# Side-chain changes in a minibinder

The target is a bacterial transcription activator effector binding domain-containing protein from Bacillota.

Target sequence: MSAFAVLGKEDSTQNTNKDWIQRLWKDFNEHSVEISQLALRDEQGNLAGFWGAMTNFDRTFQPWGNHLTEGYYLAGVQVPIETEAPEGWTKWIIPAFDYLYVPVGGDPSEVLRMGLDEIKKQGLTLAGAIQEFYCPQKNSEMFLFFPVC

Starting binder sequence: QEESEEEDEDFNEFLEELLSGENSEAARAFDELWRQIFQGFPEFFGFRPRKPKNNYMYYISAEEDEPDFDPNPDYSRVIRRR

The two are predicted to dock like this:
């Protein structure tokens, strides 16, 4: 997938609150009217989608540190790459990667392990931070996106 | 190339530990954090964990702008899940 932009609310694994990601999405939702007109849409008016985006603490979109347990998280919506973030919002530009992407169902932790195992079986390498994706207007499932090389 | 192989070996060692079902501190920290991630994003959108409708793992190249979600793909790059 070519480079793309996500506009959202940022937090990190340094937050010790047990539900910090759920609270981050709630915060995104409570303020989403402020940026709803900026969301990227296709010609049919369908959203490009929502991303639970991730990057390492160096912000280089490498895998989360300390065995995939330390990094930044952005709860957001895909926007045009040239979009300027309004005050109170954060924009990430996620670089171009090849991805393997997998629908999340059953036990989500099993899906994560299966994706990592398949990357290894294919002789590939995890080239960047894992991303979460959902587009309610294009499919009924959430996906994990695994950057690979 | 040798540095890349050493980095891959270190990550592969972690993956082997994780995929073996070993109950290490690293595996437990991994599980706890990713449980929080899987509670946040899927629950916010109202997803209930269930078996996927298809057995494919999809691929998108760096030159492509939009992922494809066709449940019946005729792509050489899709991989059957087990």
């Amino acid at each position: 997938m070519s480079a793309f932009a996500v506009l959202g609310k940022e937090d990190s694994t340094q937050n010790t609150n047990k539900d910090w990601i759920q609270r981050l999405w709630k915060d995104f939702n409570e303020h989403s009217v402020e940026i709803s007109q900026l969301a990227l849409r296709d010609e049919q008016g369908n959203l490009a989608g929502f991303w639970g985006a991730m990057t390492n603490f160096d912000r280089t979109f490498q895998p989360w540190g300390n065995h995939l347990t330390e990094g930044y998280y952005l709860a957001g919506v895909q926007v045009p790459i040239e979009t300027e973030a309004p005050e109170g919002w954060t924009k990430w530009i996620i670089p171009a990667f090849d991805y393997l992407y997998v629908p999340v169902g059953g036990d989500p932790s099993e899906v994560l392990r299966m994706g990592l195992d398949e990357i290894k079986k294919q002789g590939l390498t995890l080239a960047g931070a894992i991303q979460e994706f959902y587009c309610p207007q294009k499919n009924s499932e959430m996906f994990l996106f695994f950057p690979v090389c | 190339q040798e540095e890349s192989e050493e980095e891959d070996e270190d990550f592969n060692e972690f993956l082997e530990e994780l995929l073996s079902g070993e109950n290490s501190e690293a595996a437990r920290a991994f599980d706890e954090l990713w449980r929080q991630i899987f509670q946040g994003f899927p629950e916010f959108f109202g997803f209930r964990p269930r078996k996927p409708k298809n057995n494919y793992m999809y691929y998108i190249s760096a030159e492509e702008d939009e992922p494809d979600f066709d449940p019946n793909p005729d792509y050489s790059r899709v991989i059957r899940r087990r």

Every structure and outcome here is a computed prediction, and no binding was measured.

## Trial 1: Q36I + P42A + F47Y

In the binder's second helix, Q36 grazes target K18, W20 and I21, and P42 meets target M142. Binder loop residue F47 lies against target Y134 and S140 to M142. Does this variant enhance predicted binding?

Result: Yes, it enhances predicted binding and becomes the parent sequence, the best design so far. I36 and A42 keep the old contacts, while Y47 adds hydrogen bonds to the target backbone at V104 and M142. Its hydroxyl may anchor the loop, and alanine suits a helix better than proline, but no change is tested alone.

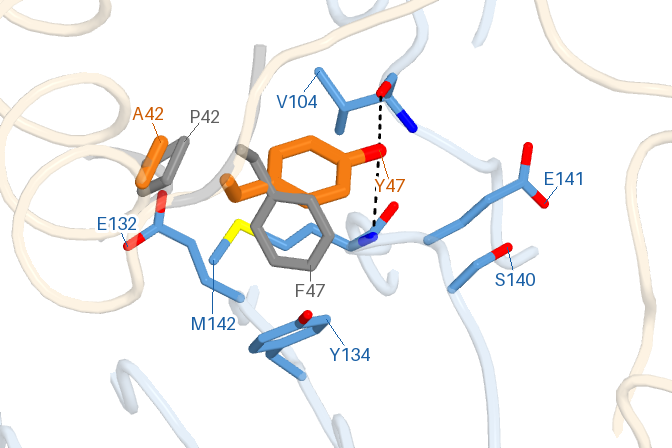
F47Y and P42A near target V104, Y134 and M142, with old side chains gray, new ones orange and target residues blue. The close-ups each come from a single predicted structure, whose polar contacts are dashed; the text follows the consensus of the predictions, so the two can differ.

## Trial 2: M57F + I60V + F69Y

Binder loop residues M57 and F69 touch target L100, V102, M114 and E118, and target Y101, F133, N139 and F143, respectively. The binder's strand residue I60 meets target M1, Y99 and Y101. Should these changes go into affinity maturation?

Result: No; they seem to undermine predicted binding. V60 keeps its partners, but F57 loses target L100, and Y69 loses target Y101 and F143. Reduced hydrophobic contact may be responsible.

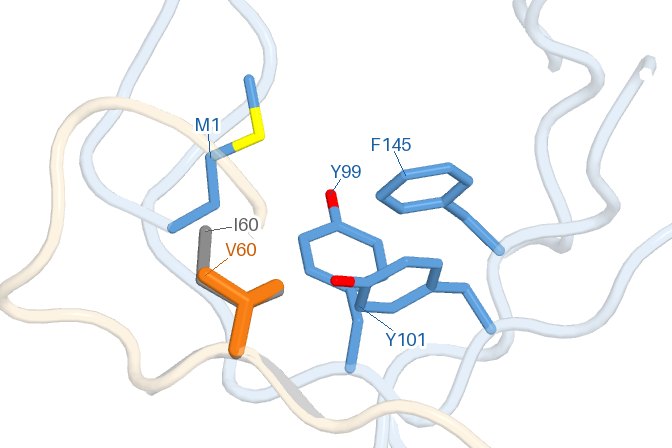
I60V beside target M1, Y99 and Y101.

## Trial 3: D31L + R50D + Y59Q

Binder D31, in the second helix, hydrogen-bonds to target S109 and forms a salt bridge with target R113. Binder loop residue R50 bonds to target G105 through the backbone, and strand residue Y59 hydrogen-bonds to target D98. How does predicted binding shift, if at all?

Result: It shifts downward. L31 still touches target R113 but cannot pair with its charge, D50 has no lasting contact, and Q59 trades target D98 for L100. The lost polar interactions are a likely cause.

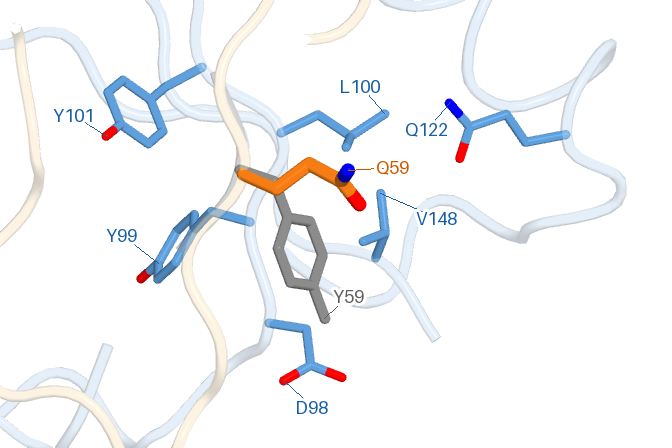
Y59Q near target D98 and L100.

## Trial 4: L19I + K51E + D65S

Binder L19, in the first helix, rests on target R113 and D117. In the binder's loops, K51 makes a backbone hydrogen bond with target G105, and D65 hydrogen-bonds to target S2. How would you characterise the outcome?

Result: Essentially unchanged predicted binding, so the parent sequence stays. I19 offers similar greasy bulk to target L116 and D117. E51 and S65 lose the hydrogen bonds, which appear dispensable.

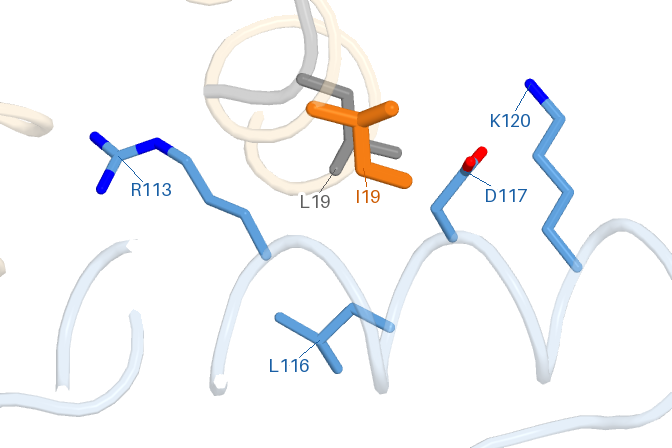
L19I near target R113, L116 and D117.

## Trial 5: F44Y + P49Q + M57Q

Binder F44, in the second helix, touches target W25, K26 and N29. In the binder's loop, P49 lies on target G105 and G106, and M57 on target L100, V102, M114 and E118. Is this set an improvement or a liability?

Result: It is predicted to be a severe liability. Y44 gains a hydrogen bond to target N29, but neither glutamine holds a contact, and the loop's bonds to target V104 and G105 disappear. Replacing nonpolar anchors probably loosens this stretch.

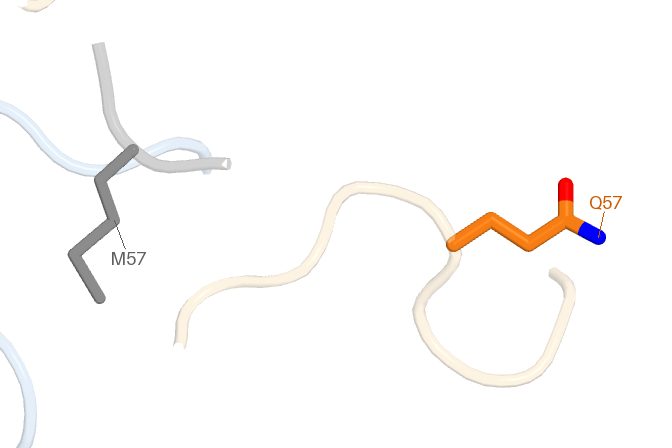
M57Q, with the old binder overlaid on the new pose and no target residue near enough to draw.

## Trial 6: F41R + S61Y + D68Y

Binder F41, in the second helix, nestles among target W25, E132, F133, Y134 and M142. Binder loop residues S61 and D68 hydrogen-bond through their backbones to target M1 and Y101, respectively. Does this variant enhance predicted binding?

Result: No, it reduces predicted binding. Both tyrosines keep the backbone bonds. R41 gains a salt bridge to target E132 but loses F133 and Y134, suggesting that a charge pair cannot replace a ring in this aromatic pocket.

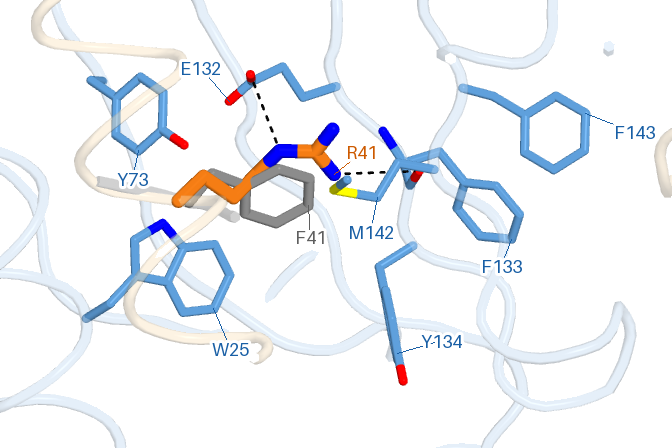
F41R among target W25, E132, F133 and Y134.

## Trial 7: D10E + F11Y + F45D

In the binder's first helix, D10 hydrogen-bonds to target H67 and F11 touches target L68. In its second, F45 contacts target W25, F50, Y134 and M142. Should these changes go into affinity maturation?

Result: No; predicted binding seems to suffer. Y11 keeps its partner, while E10 touches target H67 without the bond. D45 hydrogen-bonds to target Y134 but loses the other partners, and a small acid probably fits this hydrophobic patch poorly.

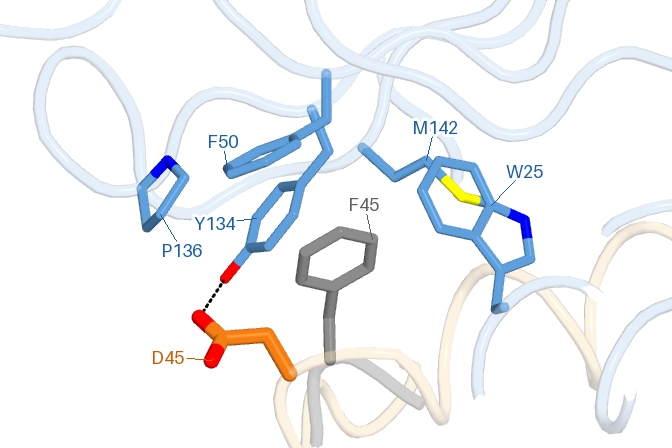
F45D near target W25, F50 and Y134.

## Trial 8: E32Q + L33F + K51I

In the binder's second helix, E32 has no regular partner and L33 touches target T13, W64 and T69. Binder loop residue K51 makes its backbone bond with target G105. Which way, if any, does predicted binding shift?

Result: It doesn't shift appreciably, and the parent sequence stays. Q32 remains free, F33 retains target W64 and T69, and I51 only brushes target E141. Binder position 51 again appears tolerant.

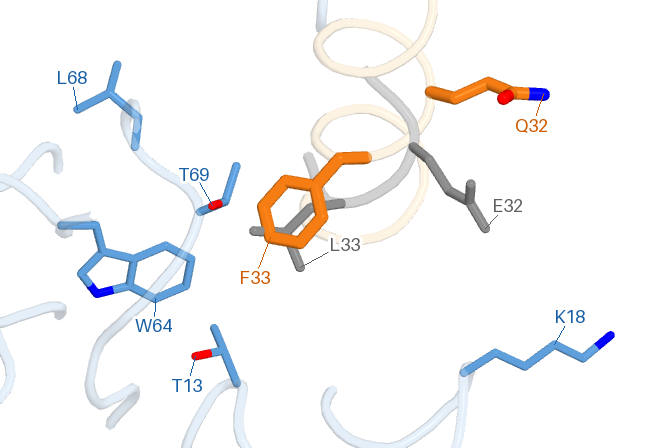
L33F and E32Q near target K18, W64 and T69.

## Trial 9: F11N + L18F + Y58F

In the binder's first helix, F11 touches target L68 and L18 meets target R113, also through a backbone hydrogen bond. Binder strand residue Y58 pairs with target Y101 and touches F143. How would you characterise the outcome?

Result: Impaired predicted binding. F58 keeps its contacts and adds target P103, but N11 leaves target L68 and F18 loses the hydrogen bond. A less secure first helix may explain the decline.

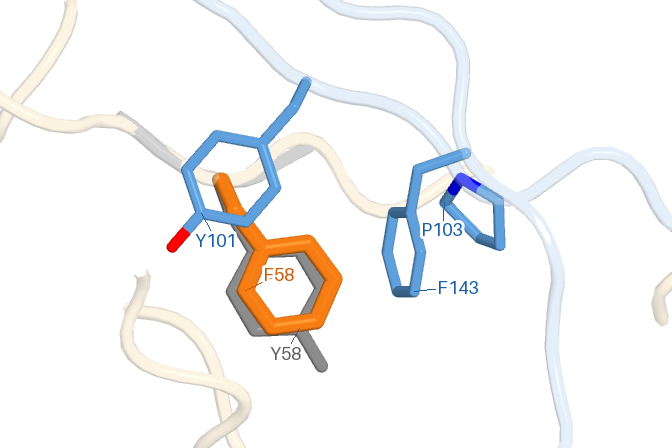
Y58F beside target Y101, P103 and F143.

## Trial 10: L33E + D68Y + V78I

Binder L33, in the second helix, touches target T13, W64 and T69. In the binder's final loop, D68 bonds through its backbone to target Y101, and V78 has no regular partner. Is this set an improvement or a liability?

Result: It improves predicted binding and becomes the parent sequence. E33 keeps only target T69, and I78 stays free. Y68 gives up the backbone bond and reaches a new patch at target L40, D42 and A48. That surface may help, but D68Y does not reach it in trial 6, so the credit remains shared.

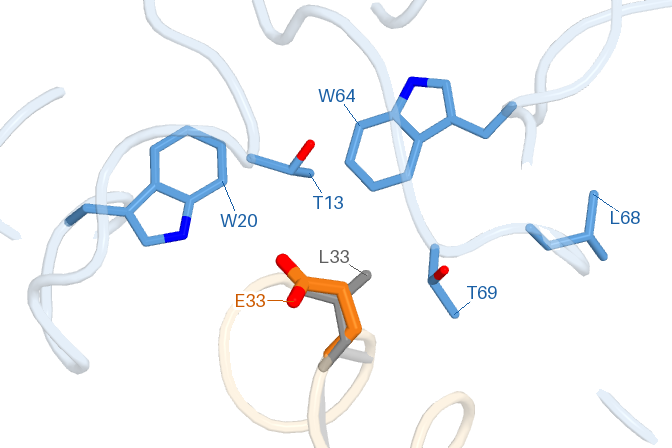
L33E near target T13, W64 and T69.

## Trial 11: E2P + D31L + I60V

Binder E2, in the first helix, has no regular partner. Binder D31 bonds to target S109 and R113, and strand residue I60 touches target M1, Y99 and Y101. Does this variant enhance predicted binding?

Result: No, it reduces predicted binding. P2 stays free, L31 loses the polar bonds and the shorter V60 loses target M1. D31L and I60V each appear in an earlier weaker variant, so either could contribute.

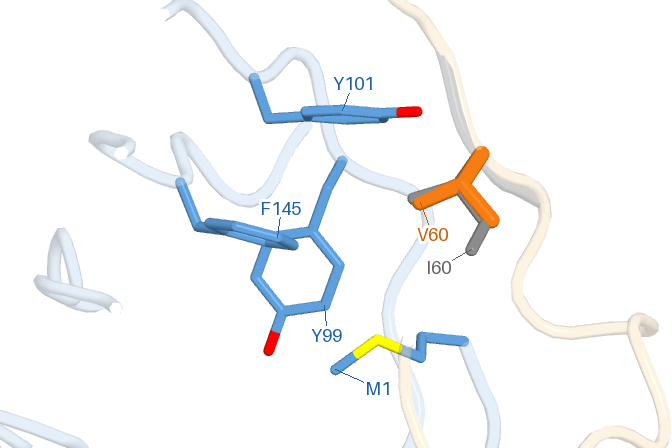
I60V near target M1, Y99 and Y101.

## Trial 12: N12D + S61L + P67I

Binder N12, in the first helix, has no regular partner. Binder loop residues S61 and P67 make backbone hydrogen bonds to target M1 and Q78, respectively. Should these changes go into affinity maturation?

Result: No; they seem to weaken predicted binding. D12 stays free and L61 keeps its bond. I67 exchanges its bond for contact with target M1, W51, Y101, F133 and F145. The contacts do not readily explain the decline, though proline's rigidity may matter.

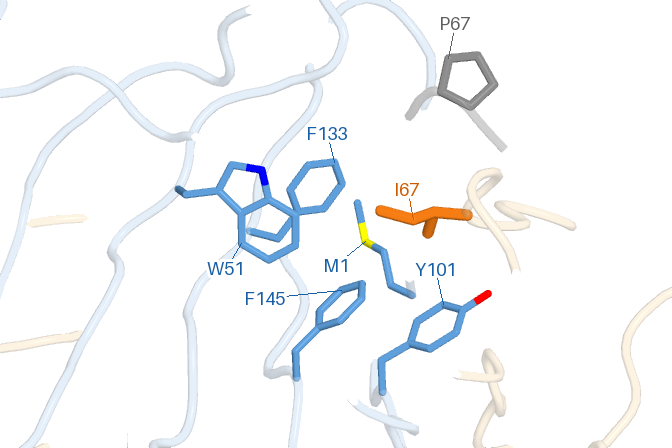
P67I near target W51, Y101 and F145, with the old binder overlaid on the new pose.

## Trial 13: E16F + F45Y + R82M

Binder E16, in the first helix, grazes target K120, and the binder's terminal R82 grazes target K121. Binder F45, in the second helix, touches target W25, F50, Y134, P136 and M142. How does predicted binding shift, if at all?

Result: It stays about level, and the parent sequence stands. F16 finds no partner, while M82 reaches target V102, P103 and M114 without net benefit. Y45 keeps all but target M142, suggesting that either ring suits this patch.

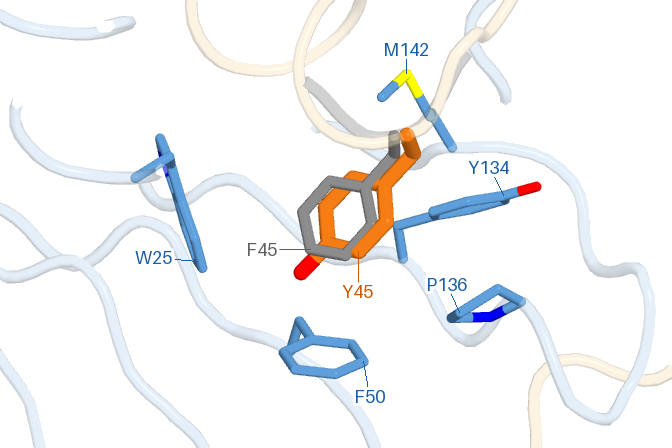
F45Y among target W25, F50, Y134 and P136.

## Trial 14: L19A + F30K + E33Q

Binder L19, in the first helix, rests on target R113, L116 and D117. In the binder's second helix, F30 meets target L68 and L112, and E33 meets target T69. How would you characterise the outcome?

Result: Impaired predicted binding. A19 loses its contacts, K30 leaves the leucines for target T69, and Q33 moves to target T13. Both helices give up hydrophobic contact, a plausible cause.

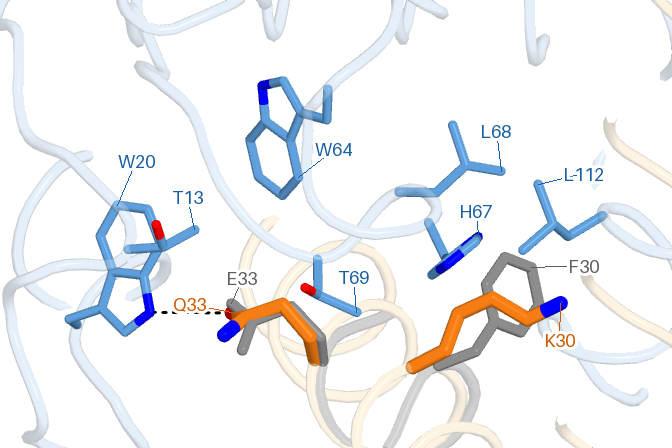
F30K and E33Q near target T13, L68, T69 and L112.

## Trial 15: L15Q + E43A + I79T

Binder L15, in the first helix, touches target L116, and E43, in the second, grazes target Q22. Binder loop residue I79 lies against target L100. Is this set an improvement or a liability?

Result: It is a predicted liability. A43 remains peripheral, Q15 hydrogen-bonds to the backbone of target L116, and T79 disengages. Both target leucines probably prefer nonpolar partners.

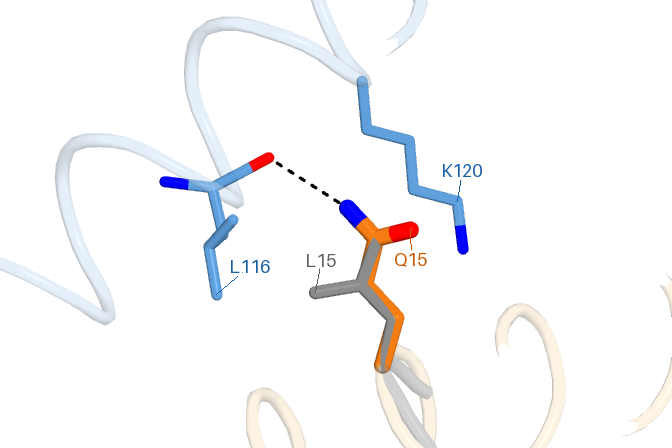
L15Q beside target L116 and K120.

## Trial 16: A42G + F44L + F69V

In the binder's second helix, A42 touches target M142 and F44 touches target W25, K26 and N29. Binder loop residue F69 meets target Y101, F133, F143 and F145. Does this variant enhance predicted binding?

Result: No, it reduces predicted binding. G42 loses contact, L44 retains only target W25, and V69 only target F143. The smaller residues probably leave these surfaces underfilled, and glycine may destabilise the helix.

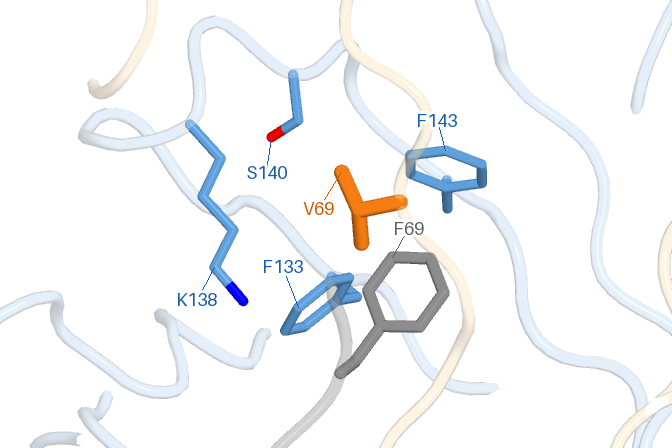
F69V near target F133 and F143, with the old binder overlaid on the new pose.

## Trial 17: L19F + F44I + E64Y

The binder's helical residues L19 and F44 touch target R113, L116 and D117, and target W25, K26 and N29, respectively. Binder loop residue E64 makes a backbone bond with target S2. Should these changes go into affinity maturation?

Result: No; they seem to undermine predicted binding. Y64 keeps its bond and adds target M1, F19 trades target R113 for K120, and I44 trades target N29 for Q22. Nearby, binder A42 and F45 lose target M142, hinting at a poorer helix fit.

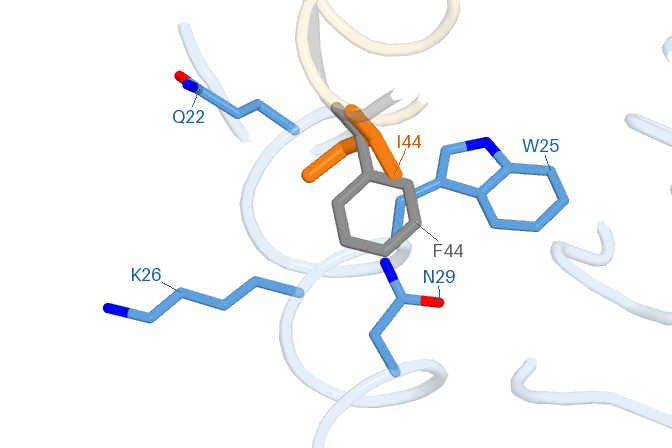
F44I near target Q22, W25, K26 and N29.

## The final sequence

The best design comes from trial 10 and carries L33E + Q36I + P42A + F47Y + D68Y + V78I. It is predicted to bind far better than the starting binder, with a confidently modelled interface.

Final binder sequence: QEESEEEDEDFNEFLEELLSGENSEAARAFDEEWRIIFQGFAEFFGYRPRKPKNNYMYYISAEEDEPYFDPNPDYSRIIRRR

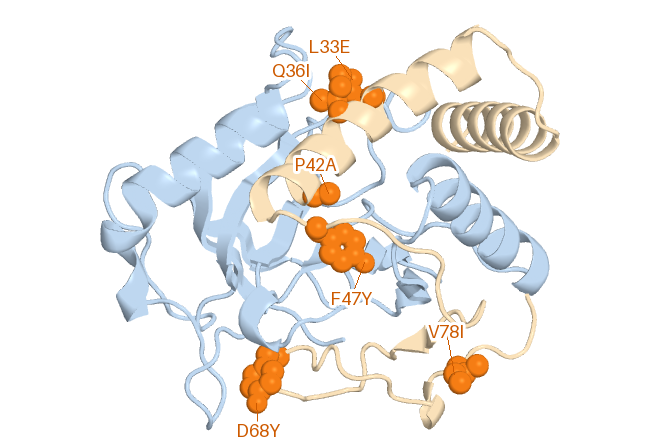
The final complex, with the target pale blue, the binder pale orange and side chains differing from the start as orange spheres.

## What this target wants

Because changes come in groups, these preferences are inferences. The predictions favor aromatic rings at binder 41, 44 and 45, around target W25 and Y134, with phenylalanine or tyrosine at 45. They favor tyrosine at binder 47 to bond with the target backbone, and aspartate at 31 opposite target R113.

Hydrophobic support comes from binder F11, L15, L19, F30, W34 and F38 in the helices, and P49, M57, F69 and I79 in the loops. Binder Y58 and I60 pair along the target strand at Y101 and Y99, while Y68 can reach a further patch. Binder 51 appears tolerant.

The predictions disfavor shrinking the hydrophobic anchors or making them polar or charged, even when the replacement gains a hydrogen bond or salt bridge.